Student: The target is a metalloprotease with this sequence: MRIQVSRTGGFAGIARDGEVETSGRADASEWEALAEAAVGASPGGRPAGVPDGFRYRITVGDRTVDCADPRLTEAQRTLISRVLKEGA

The starting minibinder is: SNKEFIIDIIKDIIKHFYKKGHSEKEIQKAVKRPADFSRKNGMMTDEMLTDKDLKEIKLETLKKQ

The predicted pose of the binder on its target:
């Protein structure tokens, strides 16, 4: 399962991206469960974001979710942080 | 958690400004803005990331550079 995160906007326009391939990882099922939770139904819809807030695109397989600060779910925050820390 | 998420953003800002050649004082001012943003938007409280906490995060991040 391919998991991608892009972060744009925010302070100073500091863009980042990351990617994790879960195939062959010892922690694959943890990643996949977190990714499914992050792309699940969002109560906020498609937010436009706020000034100085970051915007995020999360891609899990063929599914894509757009979300933005400050309205992220805990699963989205956790996935974004882990992908950007541990991904390539 | 919200706190860990915000700390990761602050570390990215510290590293970015350091690579651009900014002084530690300039970096210390720069990290207050995302902390203020987080408080104003309900992502954290003052007690989660104080000015002392921000100074410690800056020092730890730059120590590794």
């Amino acid at each position: 399962m391919r998991i991608q995160v892009s972060r744009t906007g925010g302070f100073a326009g500091i863009a980042r991206d990351g990617e994790v391939e879960t195939s062959g990882r010892a922690d694959a099922s943890e990643w996949e469960a977190l990714a499914e939770a992050a792309v699940g139904a969002s109560p906020g819809g498609r937010p436009a974001g706020v000034p100085d807030g970051f915007r995020y695109r999360i891609t899990v397989g063929d599914r894509t979710v757009d979300c933005a600060d400050p309205r992220l779910t805990e699963a989205q925050r956790t996935l974004i942080s882990r992908v950007l820390k541990e991904g390539a | 958690s919200n706190k860990e998420f915000i700390i990761d953003i602050i570390k990215d800002i510290i590293k970015h400004f350091y690579k651009k050649g900014h002084s530690e004082k300039e970096i210390q001012k720069a990290v207050k803005r995302p902390a203020d943003f987080s408080r104003k938007n309900g992502m954290m409280t003052d007690e989660m990331l104080t000015d002392k906490d921000l100074k410690e995060i800056k020092l730890e991040t730059l120590k590794k550079q």

Tutor: All structures and binding effects here are predicted by computation, and none is measured.

Student: The first mutant makes the binder replacements D12E, P34I and N41I. What happens?

Tutor: D12, in helix 1, forms salt bridges with target R7 and R16. In helix 2, P34 rests on target F11 and N41 on target P70. The mutant scores far below the starting design, which remains the template, the best design so far. No reliable complex emerges. Glutamate keeps the charge, but its extra length may misalign the salt bridges.

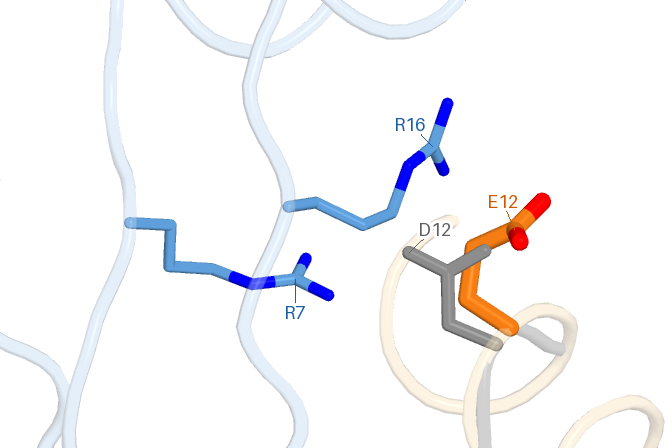
D12E overlaid on the template's pose, with the old side chain gray, the new one orange and target R7 and R16 blue. In every panel, a dashed line is a polar contact in that particular model; a bond that most other predictions lack is treated as absent in the text.

Student: What about D12E with D8E and N41F?

Tutor: D8, in helix 1, hydrogen-bonds to target S81 and pairs with target K85, while D12 and N41 meet the target's arginines and P70. This combination is predicted to weaken binding, and its placement is uncertain. D12E recurs, but never alone, so it is only a suspect.

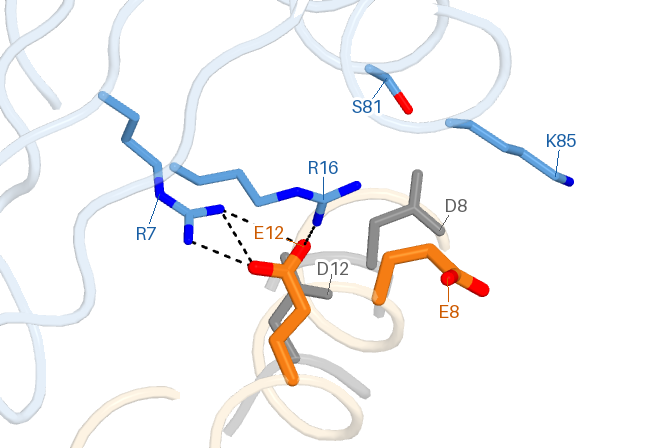
D12E and D8E with target R7, R16, S81 and K85.

Student: How do R33K, F37Y and K58L fare?

Tutor: In helix 2, R33 lies against target F11 and forms a salt bridge with target D52, while F37 covers target F11, V50, D52, G53 and D69. K58, in helix 3, has no lasting contact. The mutant is expected to be a weaker binder. Its contacts cannot be assigned, but those target loops may be sensitive even to a changed cationic group or an added hydroxyl.

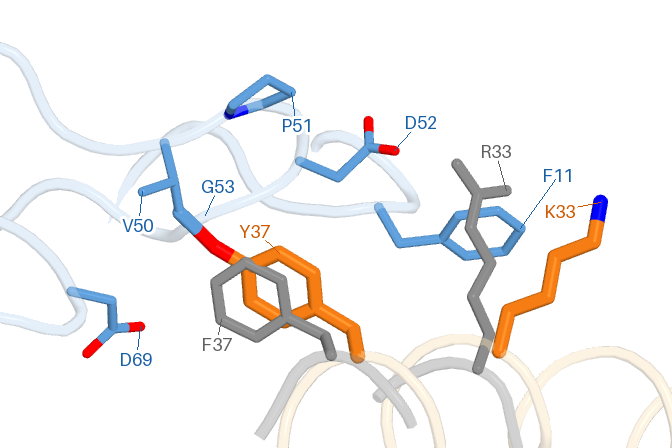
F37Y and R33K among target F11, V50, D52, G53 and D69.

Student: And F5W, I9W and N41L?

Tutor: In helix 1, F5 nestles among target Y56, L72, R77 and I80, and I9 meets target F54. N41 touches target P70. The set is predicted to be strongly deleterious, with no dependable bound arrangement. Two tryptophans a turn apart may be too bulky for this largely hydrophobic patch.

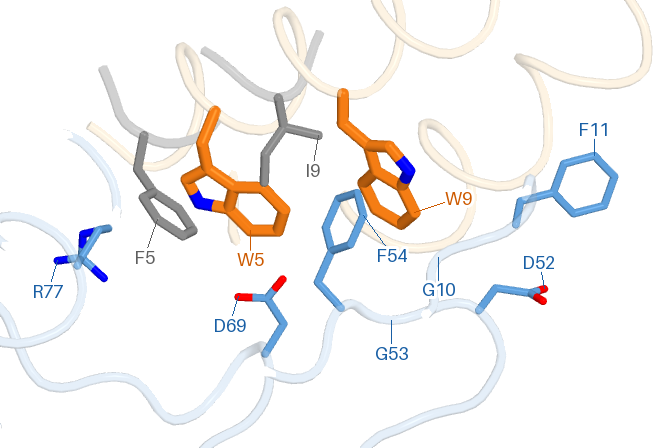
F5W and I9W near target F11, F54, D69 and R77.

Student: What do N2D, F37D and M43I do?

Tutor: N2, in helix 1, hydrogen-bonds to target R77. F37 lies over the target's loops, and M43, in a binder loop, touches target D69 and P70. This mutant scores far below the template and finds no clear position. Aspartate at 37 plausibly costs aromatic packing while bringing negative charge near target D52 and D69.

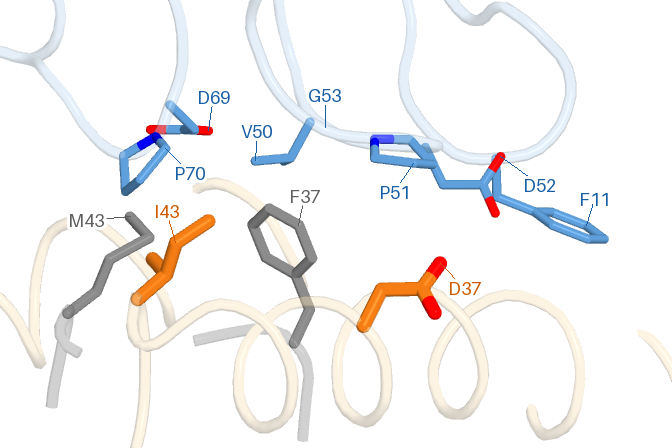
F37D and M43I with target F11, D52, D69 and P70.

Student: Suppose the replacements are D12Q, F37R and M43W.

Tutor: D12 pairs with the target's arginines, and F37 and M43 both touch target D69. Binding is predicted to weaken greatly. The geometry is unresolved, but glutamine cannot form salt bridges, and arginine may substitute poorly for a phenyl ring even beside acidic residues.

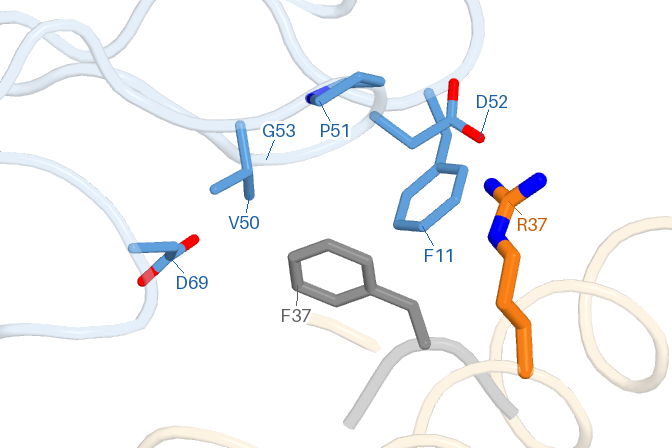
F37R overlaid on the template's pose near target F11, V50, D52 and D69.

Student: What comes of F5I, H16V, R33Q and M43L?

Tutor: H16, in helix 1, leans on target I14. F5 occupies the patch around target Y56, R33 pairs with target D52, and M43 touches target D69 and P70. A much weaker binder is expected, with no trustworthy model of its contacts. Losing the ring at 5 and the charge at 33 could both contribute.

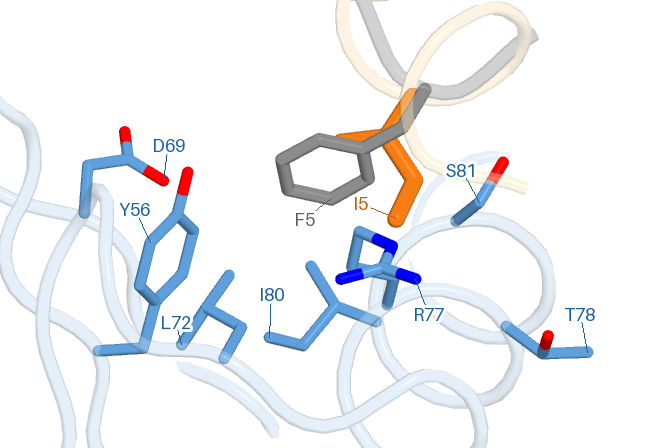
F5I overlaid on the template's pose beside target Y56, L72, R77 and I80.

Student: How about H16L, R33N and P34I?

Tutor: H16 contacts target I14, and R33 and P34 contact target F11 in the same loop. These replacements are predicted to be highly deleterious. How the mutant would sit is unclear, though a short, neutral asparagine cannot reproduce the salt bridge to target D52.

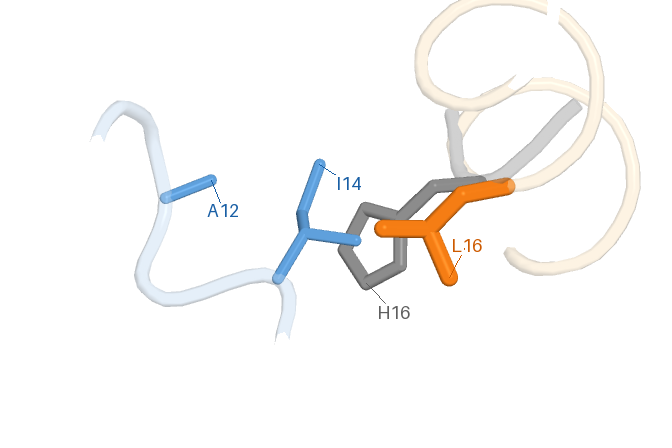
H16L overlaid on the template's pose next to target A12 and I14.

Student: What is the prediction for D8G, I9T, M48P and K58M?

Tutor: D8 engages target S81 and K85, and I9 touches target F54. Neither loop residue M48 nor K58 holds a stable contact. The mutant scores below the template, without a well-defined complex. Threonine may cover target F54 less well, or proline may distort the binder's loop.

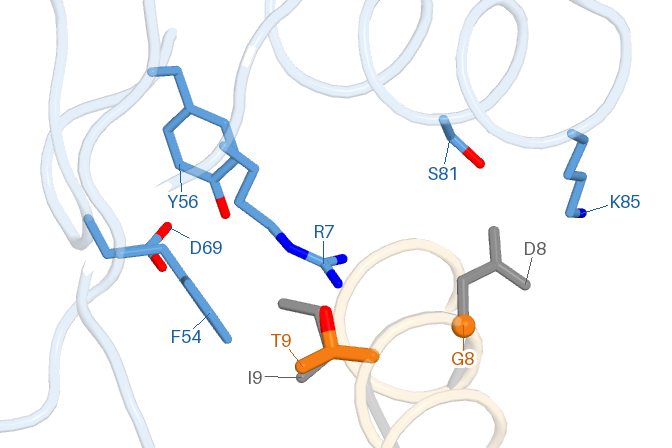
I9T and D8G overlaid on the template's pose with target F54, S81 and K85.

Student: And D8G together with P34T and K52E?

Tutor: D8 has those polar links to target S81 and K85, P34 rests on target F11, and the binder's K52, in helix 3, has no regular target partner. This is predicted to strengthen binding greatly, so the mutant becomes the template.

G8 and E52 make no persistent contact, and T34 only grazes target F11. D12 shifts its packing from target R16 to R7, keeping both salt bridges, while I13 loses target I14 and F37 loses target D69. These contacts do not explain the gain. Removing proline may let helix 2 form more regularly, but both P34I mutants also removed it and scored far lower, so the incoming residue or the accompanying replacements must matter.

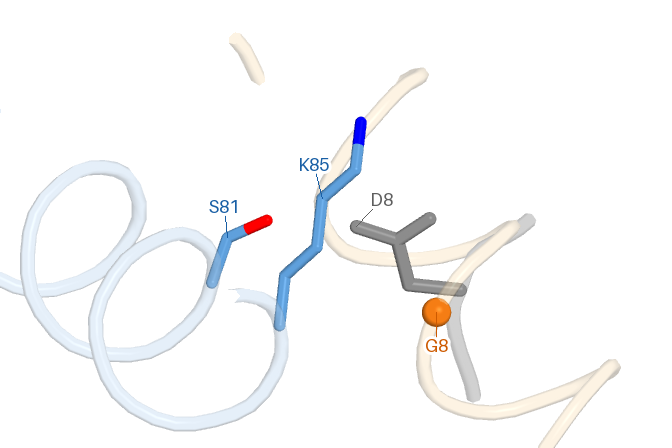
D8G beside target S81 and K85.

Student: On this template, what do F5Y, D12S, F37D and N41E give?

Tutor: F5 sits by target L72 and I80, D12 bridges the target's arginines, F37 covers target V50, D52 and G53, and N41 meets target P70. The result is expected to be a far weaker binder, and it has no settled placement. Lost salt bridges and new acids facing acidic target loops are plausible causes.

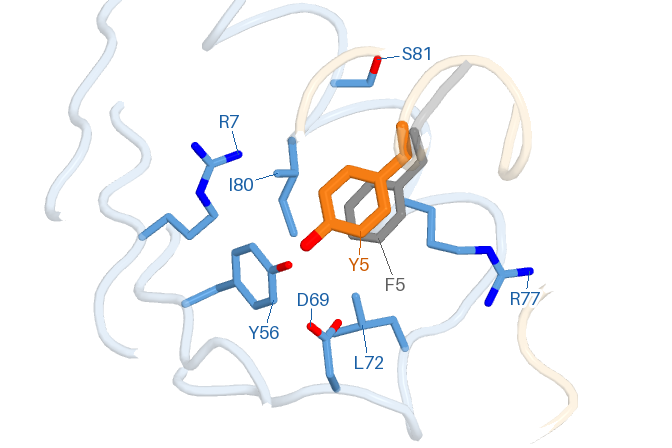
F5Y overlaid on the template's pose among target Y56, L72, R77 and I80.

Student: What about I9Y, A30V, R33I and T34M?

Tutor: I9 contacts target F54. In helix 2, A30 and T34 just brush target F11, while R33 lies against it and pairs with target D52. The mutant scores far below the template. No new contacts can be trusted, but tyrosine may crowd target F54, and isoleucine gives up the salt bridge.

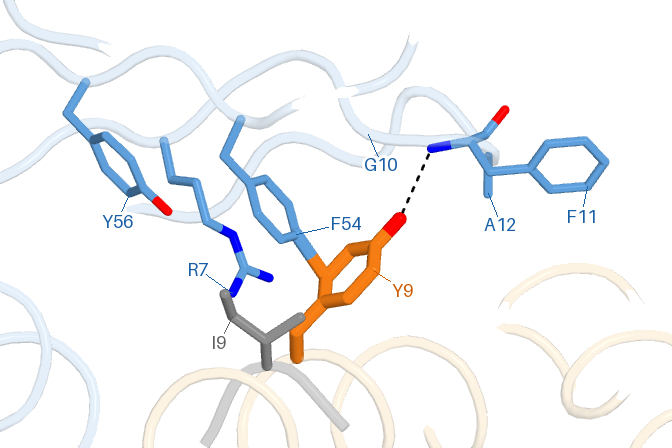
I9Y near target R7, F11, F54 and Y56.

Student: How do K11A, S38L, N41Y and E47K compare?

Tutor: N41 touches target P70, whereas K11 in helix 1, S38 in helix 2 and E47 in the loop have no sustained contact. The set is predicted to be beneficial, and all four replacements enter the template.

Y41 keeps target P70 and reaches target V50, which F37 releases. The other new residues still make no lasting contact. Elsewhere, F5 gains packing against target S81, and D12 and I13 regain it against target R16 and I14, respectively. The tyrosine ring may help by spanning two nonpolar loop residues, although its effect is not isolated, and the earlier mutant containing N41F scored lower.

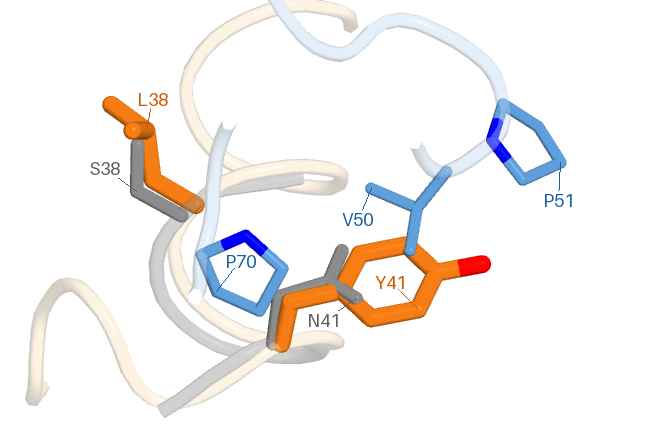
N41Y and S38L with target V50, P51 and P70.

Student: What follows from D36N, R39K, Y41N and M44K?

Tutor: Y41 spans target V50 and P70. D36 and R39 in helix 2 and M44 in the loop do not consistently touch the target. Binding is predicted to weaken sharply. N41 keeps only target P70, F37 recovers target V50, and M43 loses target D69 and P70. That fits a role for tyrosine in holding this edge together, though M44K could also unsettle the neighboring M43.

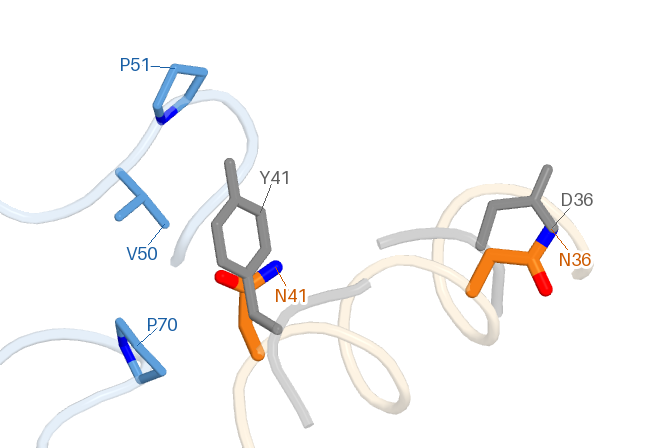
Y41N and D36N with target V50, P51 and P70.

Student: And D12G, A30R and M43V?

Tutor: D12 packs and pairs with target R7 and R16, A30 skims target F11, and M43 meets target D69 and P70. This mutant is predicted to be severely deleterious, yielding no convincing complex. Glycine would leave the target's arginines without their acidic partner, which may account for part of the loss.

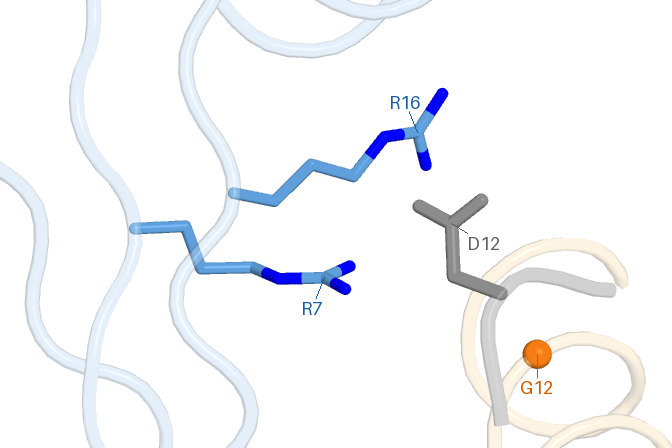
D12G beside target R7 and R16.

Student: What happens with F5E, R33D, F37L and Y41I?

Tutor: F5 fills the patch around target L72, R33 and F37 both meet target D52, and Y41 covers target V50 and P70. A much weaker binder is expected. Its orientation is uncertain, but glutamate would put charge against hydrophobic residues, and aspartate at 33 would probably repel target D52.

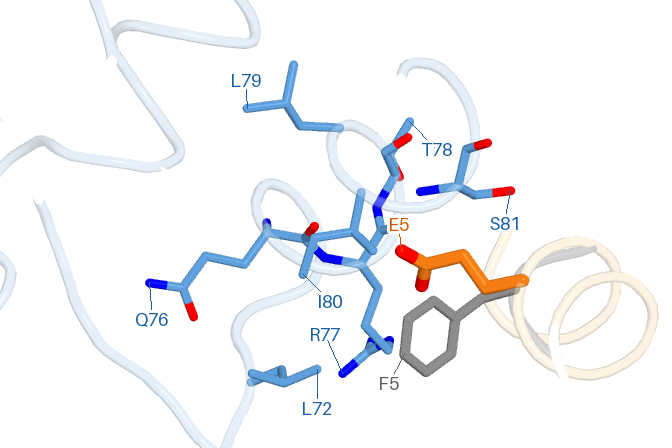
F5E overlaid on the template's pose near target L72, R77, I80 and S81.

Student: How does the mutant with E4Q, A30E and F37Y do?

Tutor: E4, in helix 1, makes glancing contact with target S81, as A30 does with target F11. F37 lies on target D52, G53 and D69. The mutant scores far below the template.

Q4 still grazes target S81, and E30 has no stable contact. Y37 touches target F11 and D52 and hydrogen-bonds to the target backbone at P51, D52 and G53, while Y41 gains target P51. However, N2 loses its hydrogen bond to target R77, D12 its packing on target R7, and F17, in helix 1, its contact with target F11. Accommodating the hydroxyl may shift the binder at the expense of helix 1, though A30E could also matter.

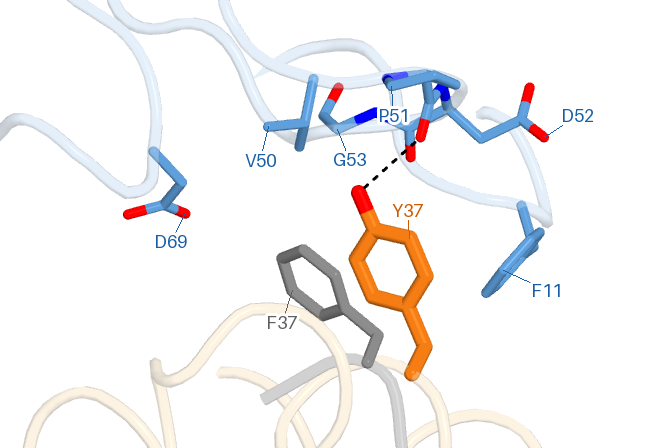
F37Y among target F11, P51, D52, G53 and D69.

Student: What about F5W, I9Y, R33H and M43F?

Tutor: F5 and I9 cover the patch around target Y56 and F54, R33 meets target F11 and D52, and M43 touches target D69 and P70. The replacements are predicted to weaken binding greatly. No reliable arrangement appears, and as with the earlier bulky residues at 5 and 9, crowding is a reasonable guess.

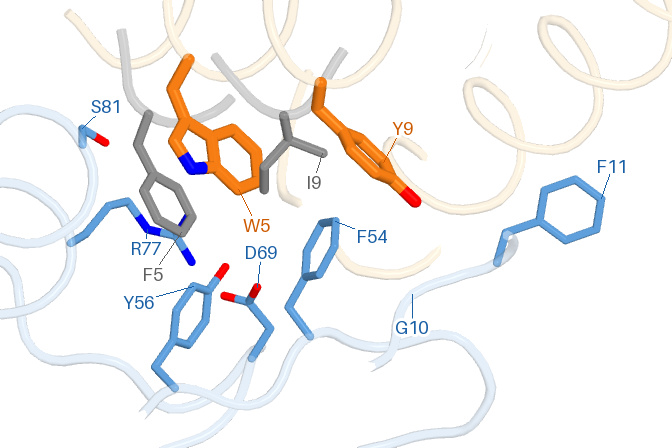
F5W and I9Y near target F11, F54, Y56 and R77.

Student: Which design is best overall?

Tutor: The template carrying D8G, K11A, P34T, S38L, N41Y, E47K and K52E. It scores far above the starting design, and its interface is confidently predicted. Its sequence is: SNKEFIIGIIADIIKHFYKKGHSEKEIQKAVKRTADFLRKYGMMTDKMLTDEDLKEIKLETLKKQ

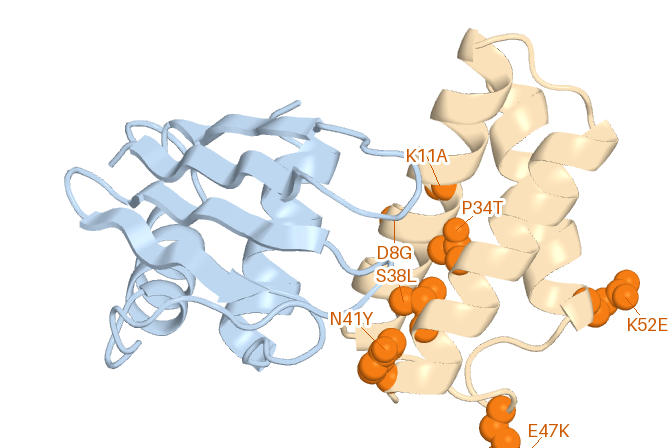
The whole final complex, with the target pale blue, the binder pale orange and side chains that differ from the start as orange spheres.

Student: So what does this target want from a binder?

Tutor: Replacements always come in groups here, so each preference is an inference. On helix 1, the predictions favor phenylalanine at 5 against target Y56, L72 and I80, a medium-sized aliphatic residue at 9 against target F54, and aspartate at 12 between target R7 and R16. N2 adds a hydrogen bond to target R77, while I13, H16 and F17 cover the target loop bearing F11, A12 and I14.

On helix 2, they favor arginine at 33 for target F11 and D52, phenylalanine at 37 over target D52, G53 and D69, and tyrosine at 41 across target V50 and P70. A flexible methionine at loop position 43 completes that edge. The acid at 8 and the proline at 34 appear dispensable.

The predictions disfavor mutants that enlarge 5 and 9, put charge at 5 or 37, or disturb the salt bridges at 12 and 33. They also disfavor both mutants with tyrosine at 37, even the one that gains hydrogen bonds there.